# Nanobody changes against a rhodanese-like domain-containing protein

The target is a rhodanese-like domain-containing protein from *Paenibacillus*.

Target sequence: MFIWMIILAAIFLSQLRNQWPVKGLQYISAIELRKMKNSTTLKIIDVRDASDFYEDHCTDAINIYVGRLPFVWSNHIRDGDTIVLLGTDHRSINKSARILNKKAGIKSIYAAFYQNINDPKINKRIICS

Starting nanobody, numbered sequentially along the chain: EVQLVESGGGLVQPGGSLRLSCAASGRTFSDYHMAWFRQAPGQEREFVAGIGWNGGRTLYADSVRGRFTNSRDNSKNTLYLQMNSLRAEDTAVYYCAALRSDGNLANLILGYADYWGQGTLVTVSS

Backbone model:
Amino acid sequence: MFIWMIILAAIFLSQLRNQWPVKGLQYISAIELRKMKNSTTLKIIDVRDASDFYEDHCTDAINIYVGRLPFVWSNHIRDGDTIVLLGTDHRSINKSARILNKKAGIKSIYAAFYQNINDPKINKRIICS
Amino acid sequence: EVQLVESGGGLVQPGGSLRLSCAASGRTFSDYHMAWFRQAPGQEREFVAGIGWNGGRTLYADSVRGRFTNSRDNSKNTLYLQMNSLRAEDTAVYYCAALRSDGNLANLILGYADYWGQGTLVTVSS
Repeated sequence: MFIWMIILAAIFLSQLRNQWPVKGLQYISAIELRKMKNSTTLKIIDVRDASDFYEDHCTDAINIYVGRLPFVWSNHIRDGDTIVLLGTDHRSINKSARILNKKAGIKSIYAAFYQNINDPKINKRIICS
Repeated sequence: EVQLVESGGGLVQPGGSLRLSCAASGRTFSDYHMAWFRQAPGQEREFVAGIGWNGGRTLYADSVRGRFTNSRDNSKNTLYLQMNSLRAEDTAVYYCAALRSDGNLANLILGYADYWGQGTLVTVSS
């Protein structure tokens, strides 16, 4: 039995799990996120790695890399917070939402894609100001 | 089924005040998050104010924060919107909306509601 085949299978199964829909996770557009920011206080959690966050981020967001989230979520999230996860892909966002659902018992979470400077139709001011 | 009926609209001068009411019937009022929306001619319907099923959390659009107060009286099955310092841009048809309390209150900001009223016209003009 090849140990590499076991490792590859574990990676593949983890990726399949991360693609599955997350109960209570609602993806919203950049315009919808802006509407919510204009009407309520949000707990905006950017789950990208620190280098991406350092390069460009929403002023009001806090950076919690998805790998750290299970260990530090309680320092940042309080009961009753309206939570928005920001990330660049479904995999990291869905994993972050599952962590918060399991560890914190949070039943409703919003998510949005953080668009960087490569999409001229997405203005950082729409998402982040 | 829930029925929502707005009242209290009318003509008012800039700087004036109005109080809107929304009477709910049909099901337990305290099972619903409630909101006010408005729609001016030629514009999209926009969120104005929201309030949680128990009255504990209130949400306001930036354009009305500090001028409008959303409140509810669960014993009378009634939602209120106190509108002060009215401006011409507040002219619109105002709608009451309800969302089941098992939904997220913030969904009201996005226009997701289970029930809607017929609207009451507010005109702000000198």

All structures and binding effects described here are computed estimates, which only experiments could confirm.

## Arg57→Trp + Asn104→Gln + Tyr112→Ile

The first candidate, Arg57→Trp + Asn104→Gln + Tyr112→Ile, is predicted to bind far worse than its parent, the starting nanobody. In the parent, Arg57 of CDR2 hydrogen-bonds to target Thr40 and Thr82, while Asn104 and Tyr112 of CDR3 bond to target Ser108 and Glu32, respectively. Tryptophan may be a poor substitute for arginine's flexible donor group, but the candidate cannot be placed reliably, and no single change can be blamed.

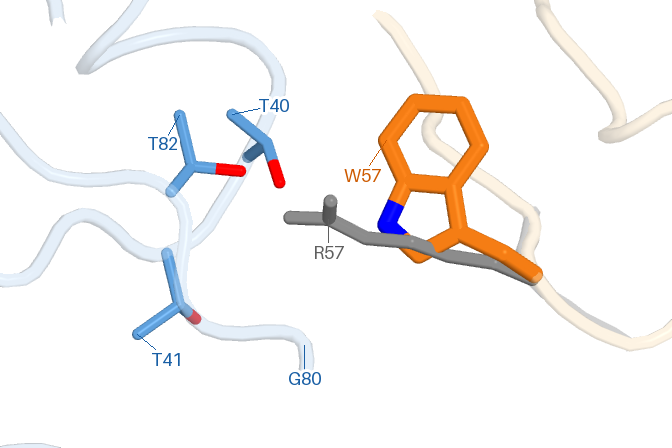
Arg57→Trp is overlaid on the parent's pose near target Thr40 and Thr82, with the old side chain gray, the new one orange and target residues blue. Only one of the repeated predictions is pictured each time, with dashes for its possible hydrogen bonds; the discussion ignores those that don't recur across predictions.

## Asn104→Asp + Leu110→Gln + Tyr112→Asn

Together, Asn104→Asp + Leu110→Gln + Tyr112→Asn are predicted to be severely damaging. The parent's Leu110, in CDR3, rests against Glu32 and Met36 of a target helix. Glutamine makes this nonpolar side chain polar, aspartate adds a charge near target Ser108, and asparagine may fall short of Glu32. These explanations are tentative, since no dependable binding mode emerges.

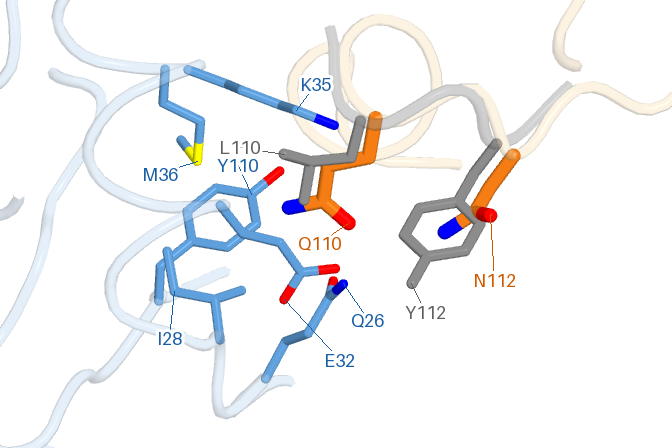
Leu110→Gln + Tyr112→Asn are superimposed on the parent's pose beside target Glu32 and Met36.

## Asn104→Asp + Leu110→Gln + Tyr112→Gln

The related candidate Asn104→Asp + Leu110→Gln + Tyr112→Gln is also predicted to bind much worse, and its placement is uncertain. A longer amide at position 112 brings no rescue. This casts suspicion on the shared changes, facing target Ser108 and Met36, without separating their effects.

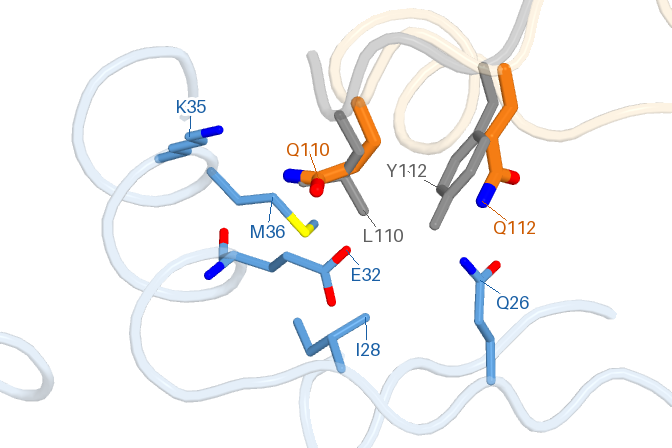
Leu110→Gln + Tyr112→Gln are laid onto the parent's pose near target Gln26, Glu32 and Met36.

## Ala106→Trp

On its own, Ala106→Trp in CDR3 is predicted to be strongly deleterious. Alanine's methyl group lies against target Tyr110, whereas the tryptophan candidate has no well-defined position on the target. The likely reason is that an indole ring is too large for this close approach.

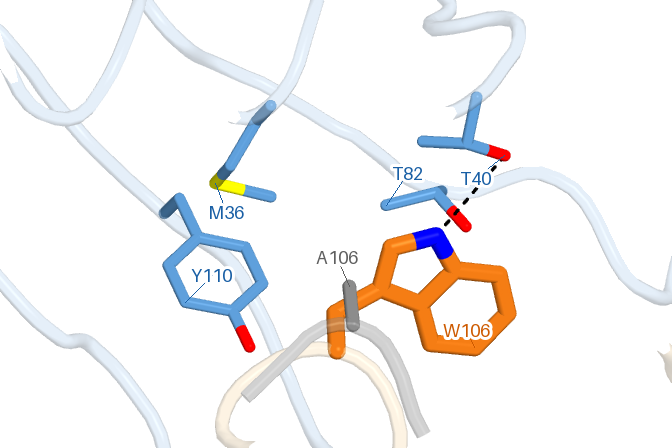
Ala106→Trp is shown with target Met36, Thr40, Thr82 and Tyr110.

## Thr28→Ser + Asn104→Tyr

With Thr28→Ser + Asn104→Tyr, the nanobody is predicted to bind worse. Thr28 in CDR1 makes no lasting contact, while Asn104 bonds to target Ser108 and lies against both it and Tyr110. Replacing that amide with a bulky ring is the more plausible cause, although the candidate's binding geometry is unresolved.

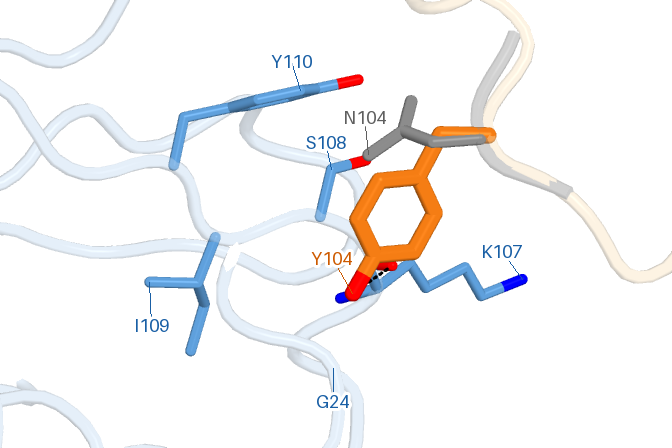
Asn104→Tyr appears beside target Gly24, Ser108 and Tyr110.

## Tyr112→Ile

Taken alone, Tyr112→Ile is predicted to be advantageous, and this candidate becomes the parent. The hydrogen bond to target Glu32 disappears, and isoleucine only grazes target Gln26. Framework Arg65 also loses its bond to the backbone of target Asn38, so the contacts do not explain the gain. The result does suggest that the first candidate suffered from its changes at position 57 or 104.

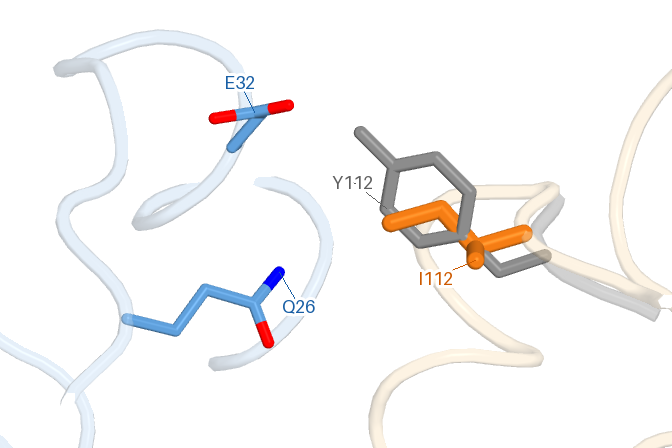
Tyr112→Ile is drawn with target Gln26 and Glu32.

## Leu110→Arg

The change Leu110→Arg is predicted to be highly damaging, leaving no trustworthy model of the complex. Leucine offers a compact hydrocarbon surface to target Glu32 and Met36. Arginine could in principle pair with the glutamate, but the nonpolar fit against the helix appears to matter more than a complementary charge.

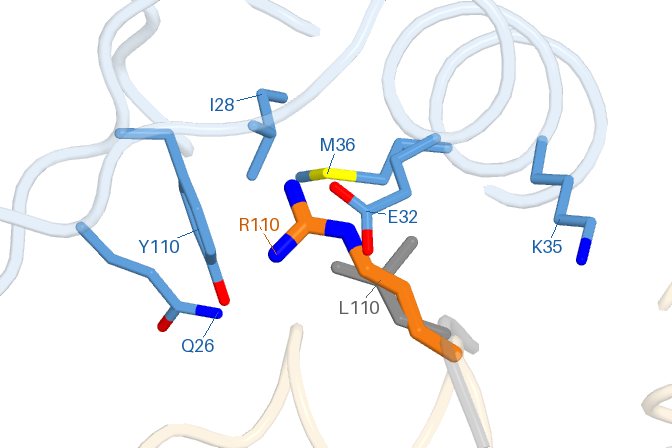
Leu110→Arg is overlaid on the parent's pose near target Glu32, Lys35 and Met36.

## Arg57→Lys + Asn104→Gly + Ile109→Gln

Much worse binding is predicted for Arg57→Lys + Asn104→Gly + Ile109→Gln. The parent's Ile109, in CDR3, nestles among target Lys35, Met36, Ser39 and Thr40, where a polar amide may be costly to bury. Lysine offers fewer donors to target Thr40 and Thr82, and glycine removes the side chain that bonds to target Ser108 and Tyr110. Any of these could contribute, and the candidate's orientation is uncertain.

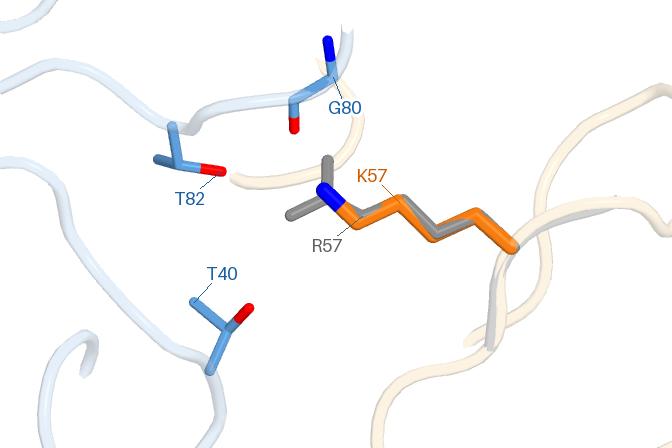
Arg57→Lys is superimposed on the parent's pose beside target Thr40, Gly80 and Thr82.

## Thr28→Ser + Ser101→Lys + Asn104→Phe

The combination Thr28→Ser + Ser101→Lys + Asn104→Phe is predicted to be strongly deleterious. Neither position 28 nor position 101, in CDR3, engages the target consistently before or after. Phenylalanine spreads across target Gly24, Leu25, Gln26, Ser108 and Tyr110 but cannot reproduce asparagine's hydrogen bonds. The broader contact apparently fails to repay their loss.

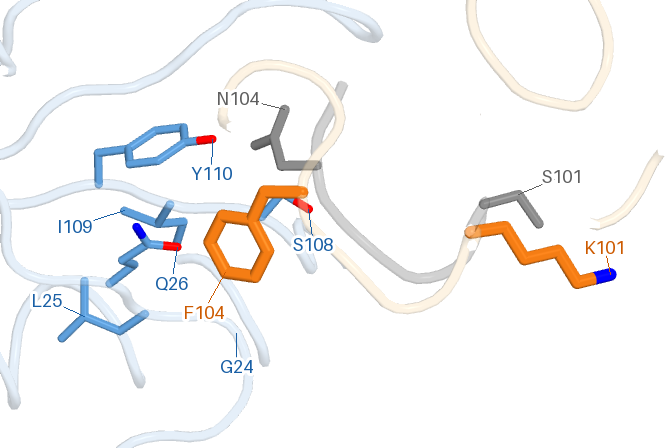
Asn104→Phe + Ser101→Lys are shown with target Gly24, Gln26, Ser108 and Tyr110.

## Asn104→Tyr

In isolation, Asn104→Tyr is predicted to make this parent bind far worse. Tyrosine bonds to the backbone of target Gly24 and leans on target Gly24, Lys107, Ser108 and Tyr110, while framework Asp62 gains a backbone-to-backbone bond with target Asn38. In this version of the loop, asparagine's bonds to Ser108 and Tyr110 seem more valuable than those additions.

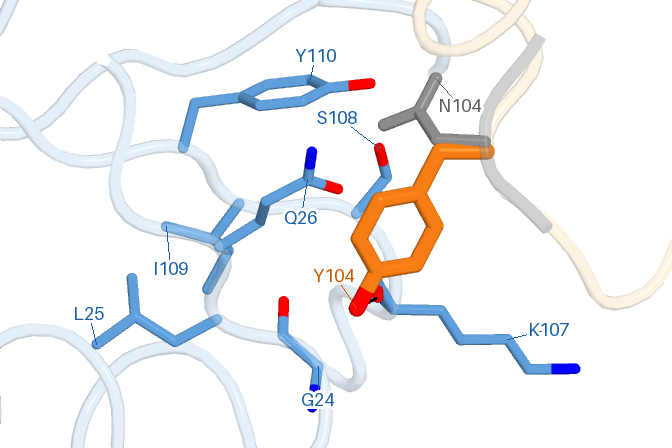
Asn104→Tyr is drawn among target Gly24, Lys107, Ser108 and Tyr110.

## Asn104→Arg + Ala106→Pro

The pair Asn104→Arg + Ala106→Pro is predicted to be beneficial, and both changes join Ile112 in the new parent. Arginine keeps a hydrogen bond to target Ser108 and adds bonds to the backbones of target Gly24 and Ile109. Proline retains alanine's contact with target Tyr110 and may stiffen the loop. Binder Asp62 gains a backbone bond with target Asn38, while binder Asn107 loses its backbone bond to target Tyr110. Either arginine's reach or proline's rigidity could underlie the benefit.

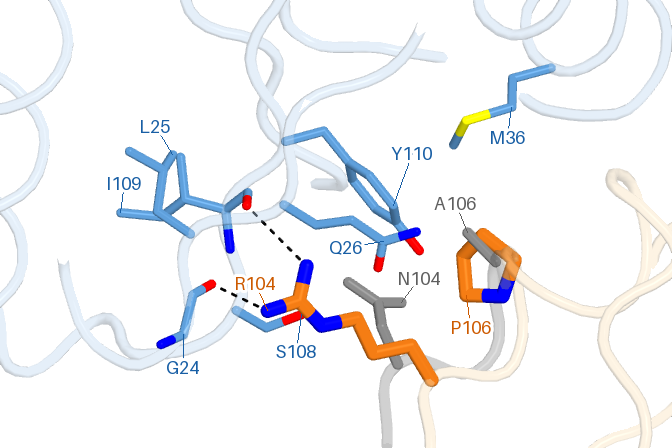
Asn104→Arg + Ala106→Pro appear with target Gly24, Ser108, Ile109 and Tyr110.

## Leu59→Tyr + Arg104→Asn + Asn107→Met

A candidate carrying Leu59→Tyr + Arg104→Asn + Asn107→Met is predicted to bind much worse and has no reliable placement. In the parent, Leu59 of CDR2 only brushes target Ser39 and Thr40, whereas Asn107 of CDR3 hydrogen-bonds to target Gln26 and Tyr110. Methionine lacks the amide for those bonds, although crowding by tyrosine or the loss of arginine's reach may also matter.

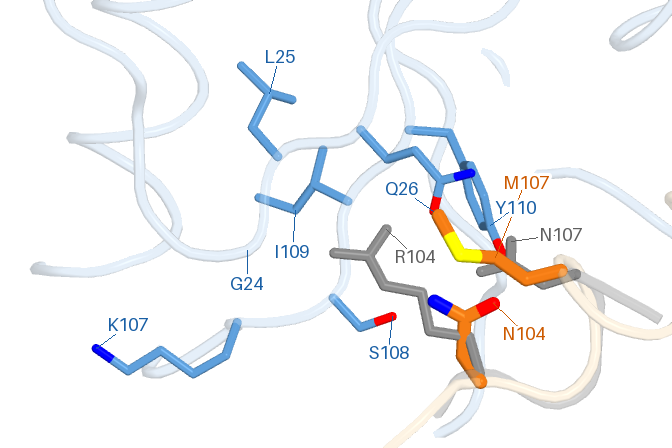
Arg104→Asn + Asn107→Met are laid onto the parent's pose near target Gln26, Ser108 and Tyr110.

## Arg104→Met + Leu110→Thr

Introducing Arg104→Met + Leu110→Thr is predicted to be severely damaging. Methionine cannot donate arginine's hydrogen bonds to target Gly24, Ser108 and Ile109, and threonine presents less nonpolar surface than leucine to target Met36. Both sites may be weakened, though the modelled complex is too uncertain to show how.

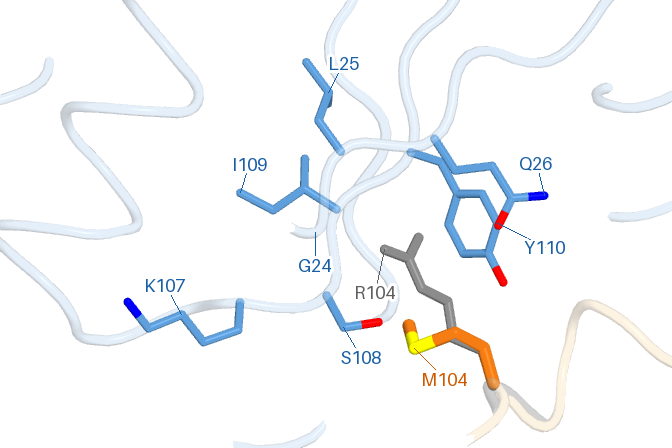
Arg104→Met is overlaid on the parent's pose beside target Gly24, Ser108 and Ile109.

## Ser101→Lys

By itself, Ser101→Lys is predicted to be roughly neutral, and the parent is retained. Neither side chain makes a persistent contact with the target, which probably explains why the extra length and charge are tolerated.

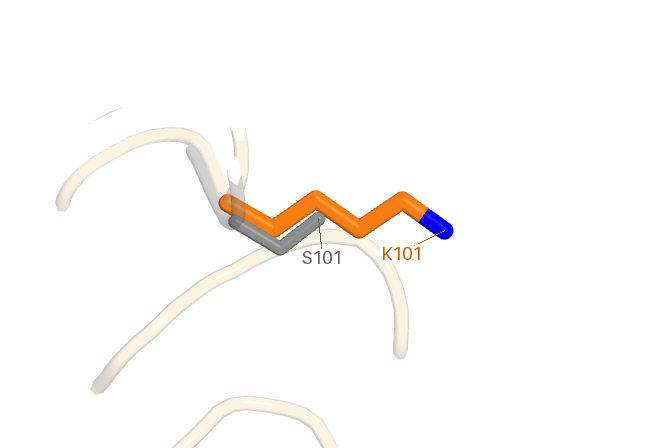
Ser101→Lys is shown with no target residue near enough to draw.

## Arg57→Glu + Arg104→Pro + Asn107→Gly

The changes Arg57→Glu + Arg104→Pro + Asn107→Gly are predicted to be highly deleterious. Glutamate loses the bonds to target Thr40 and Thr82, proline merely rests on target Ser108, and glycine bonds to target Tyr110 through its backbone alone. A bond to target Asn38 now comes from binder Arg65 instead of Asp62, and binder Pro106 and Leu110 gain contact with target Thr82 and Tyr110, respectively. These adjustments seem unable to replace the lost side-chain hydrogen bonds.

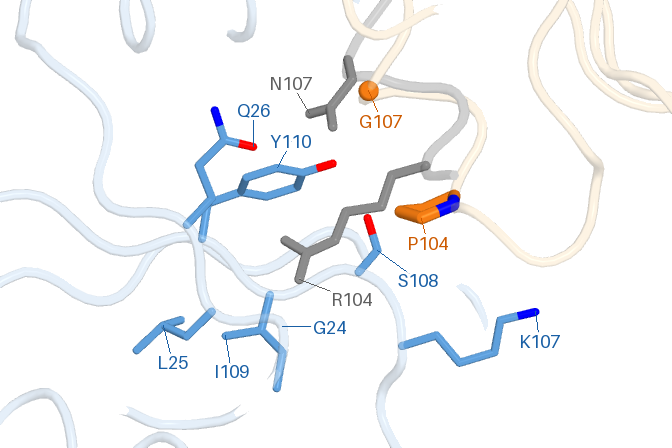
Arg104→Pro + Asn107→Gly are drawn with target Gly24, Gln26, Ser108 and Tyr110.

## Ser101→Lys + Arg104→Tyr + Ile112→Lys

With Ser101→Lys + Arg104→Tyr + Ile112→Lys, the nanobody is predicted to bind better, and all three changes are carried forward. Lys112 donates a hydrogen bond to target Gln26, which isoleucine only skims. Tyr104 gives up arginine's bonds but stays against target Ser108 and Tyr110, and Lys101 remains unengaged. Binder Pro106 now reaches target Thr82, and binder Asn107 recovers its backbone bond to target Tyr110.

Tyrosine at position 104 is predicted to be damaging in earlier parents, so its acceptance here may depend on Pro106 or Lys112. The new bond to Gln26 is a plausible source of the gain, but no candidate isolates it.

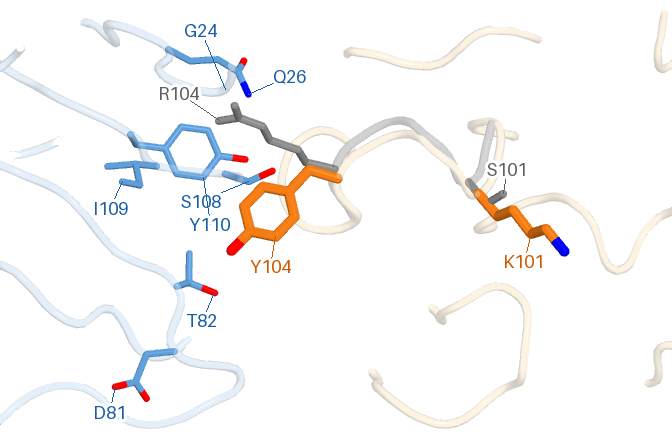
Arg104→Tyr + Ser101→Lys appear with target Gln26, Thr82, Ser108 and Tyr110.

## Gly56→Arg + Tyr104→Met + Pro106→Ala

Relative to this parent, Gly56→Arg + Tyr104→Met + Pro106→Ala is predicted to bind far worse. Position 56 in CDR2 finds no stable partner either way. Methionine extends tyrosine's contacts to target Gln26 and Ile109, while alanine keeps target Tyr110 but loses Thr82. Binder Asp62 no longer rests against target Asn38, binder Leu110 gains contact with target Lys35, and Lys112 trades its bond to Gln26 for a salt bridge with target Glu32. Removing proline may loosen the loop, but the individual effects cannot be separated.

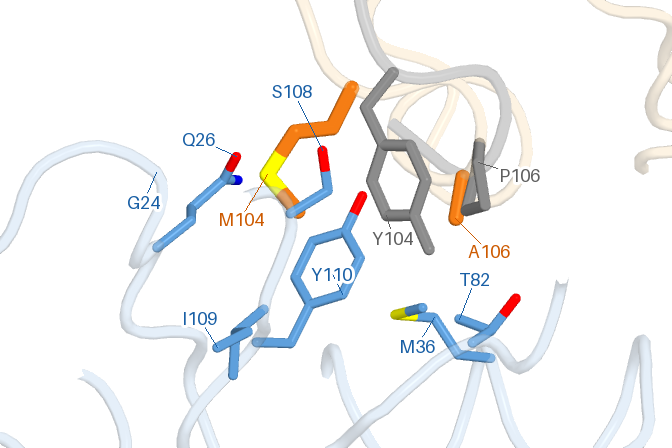
Tyr104→Met + Pro106→Ala are shown beside target Gln26, Thr82, Ser108 and Tyr110.

## The final design and what the predictions favor

The best design carries Ser101→Lys + Asn104→Tyr + Ala106→Pro + Tyr112→Lys relative to the starting nanobody. It is predicted to bind far better than the start, with a confidently modelled interface.

Final sequence: EVQLVESGGGLVQPGGSLRLSCAASGRTFSDYHMAWFRQAPGQEREFVAGIGWNGGRTLYADSVRGRFTNSRDNSKNTLYLQMNSLRAEDTAVYYCAALRKDGYLPNLILGKADYWGQGTLVTVSS

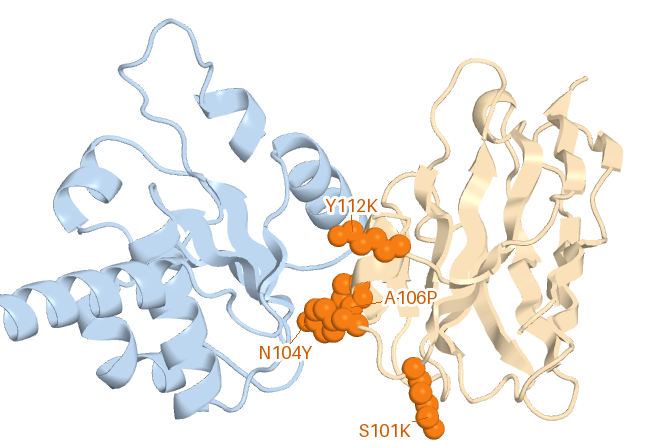
The whole final complex shows the target in pale blue, the binder in pale orange and the side chains that differ from the start as orange spheres.

The predictions favor an interface carried mainly by CDR3. Nonpolar Ile109 and Leu110 of the binder cover the target helix around Met36, and the amide of binder Asn107 bonds to target Gln26 and Tyr110. Outside this loop, binder Arg57 bonds to target Thr82, while framework Phe47 and Asp62 meet target Ser39 and Asn38. Keeping Arg57, Asn107 and Ile109 is favored, though that evidence comes only from combined changes.

Binder position 106 suits a compact residue against target Tyr110, with proline in the best design. Position 104 depends on its surroundings: asparagine or arginine supplies hydrogen bonds around target Ser108, and tyrosine features in an improvement only alongside Lys101, Pro106 and Lys112. Position 112 accepts isoleucine or a lysine reaching target Gln26 and needs no bond to target Glu32, while position 101 tolerates serine or lysine.

The predictions disfavor a bulky ring at binder position 106, polar or charged replacements for Leu110, and combinations that strip hydrogen-bonding groups from positions 57 and 107. A wider contact or a new salt bridge does not by itself signal better predicted binding.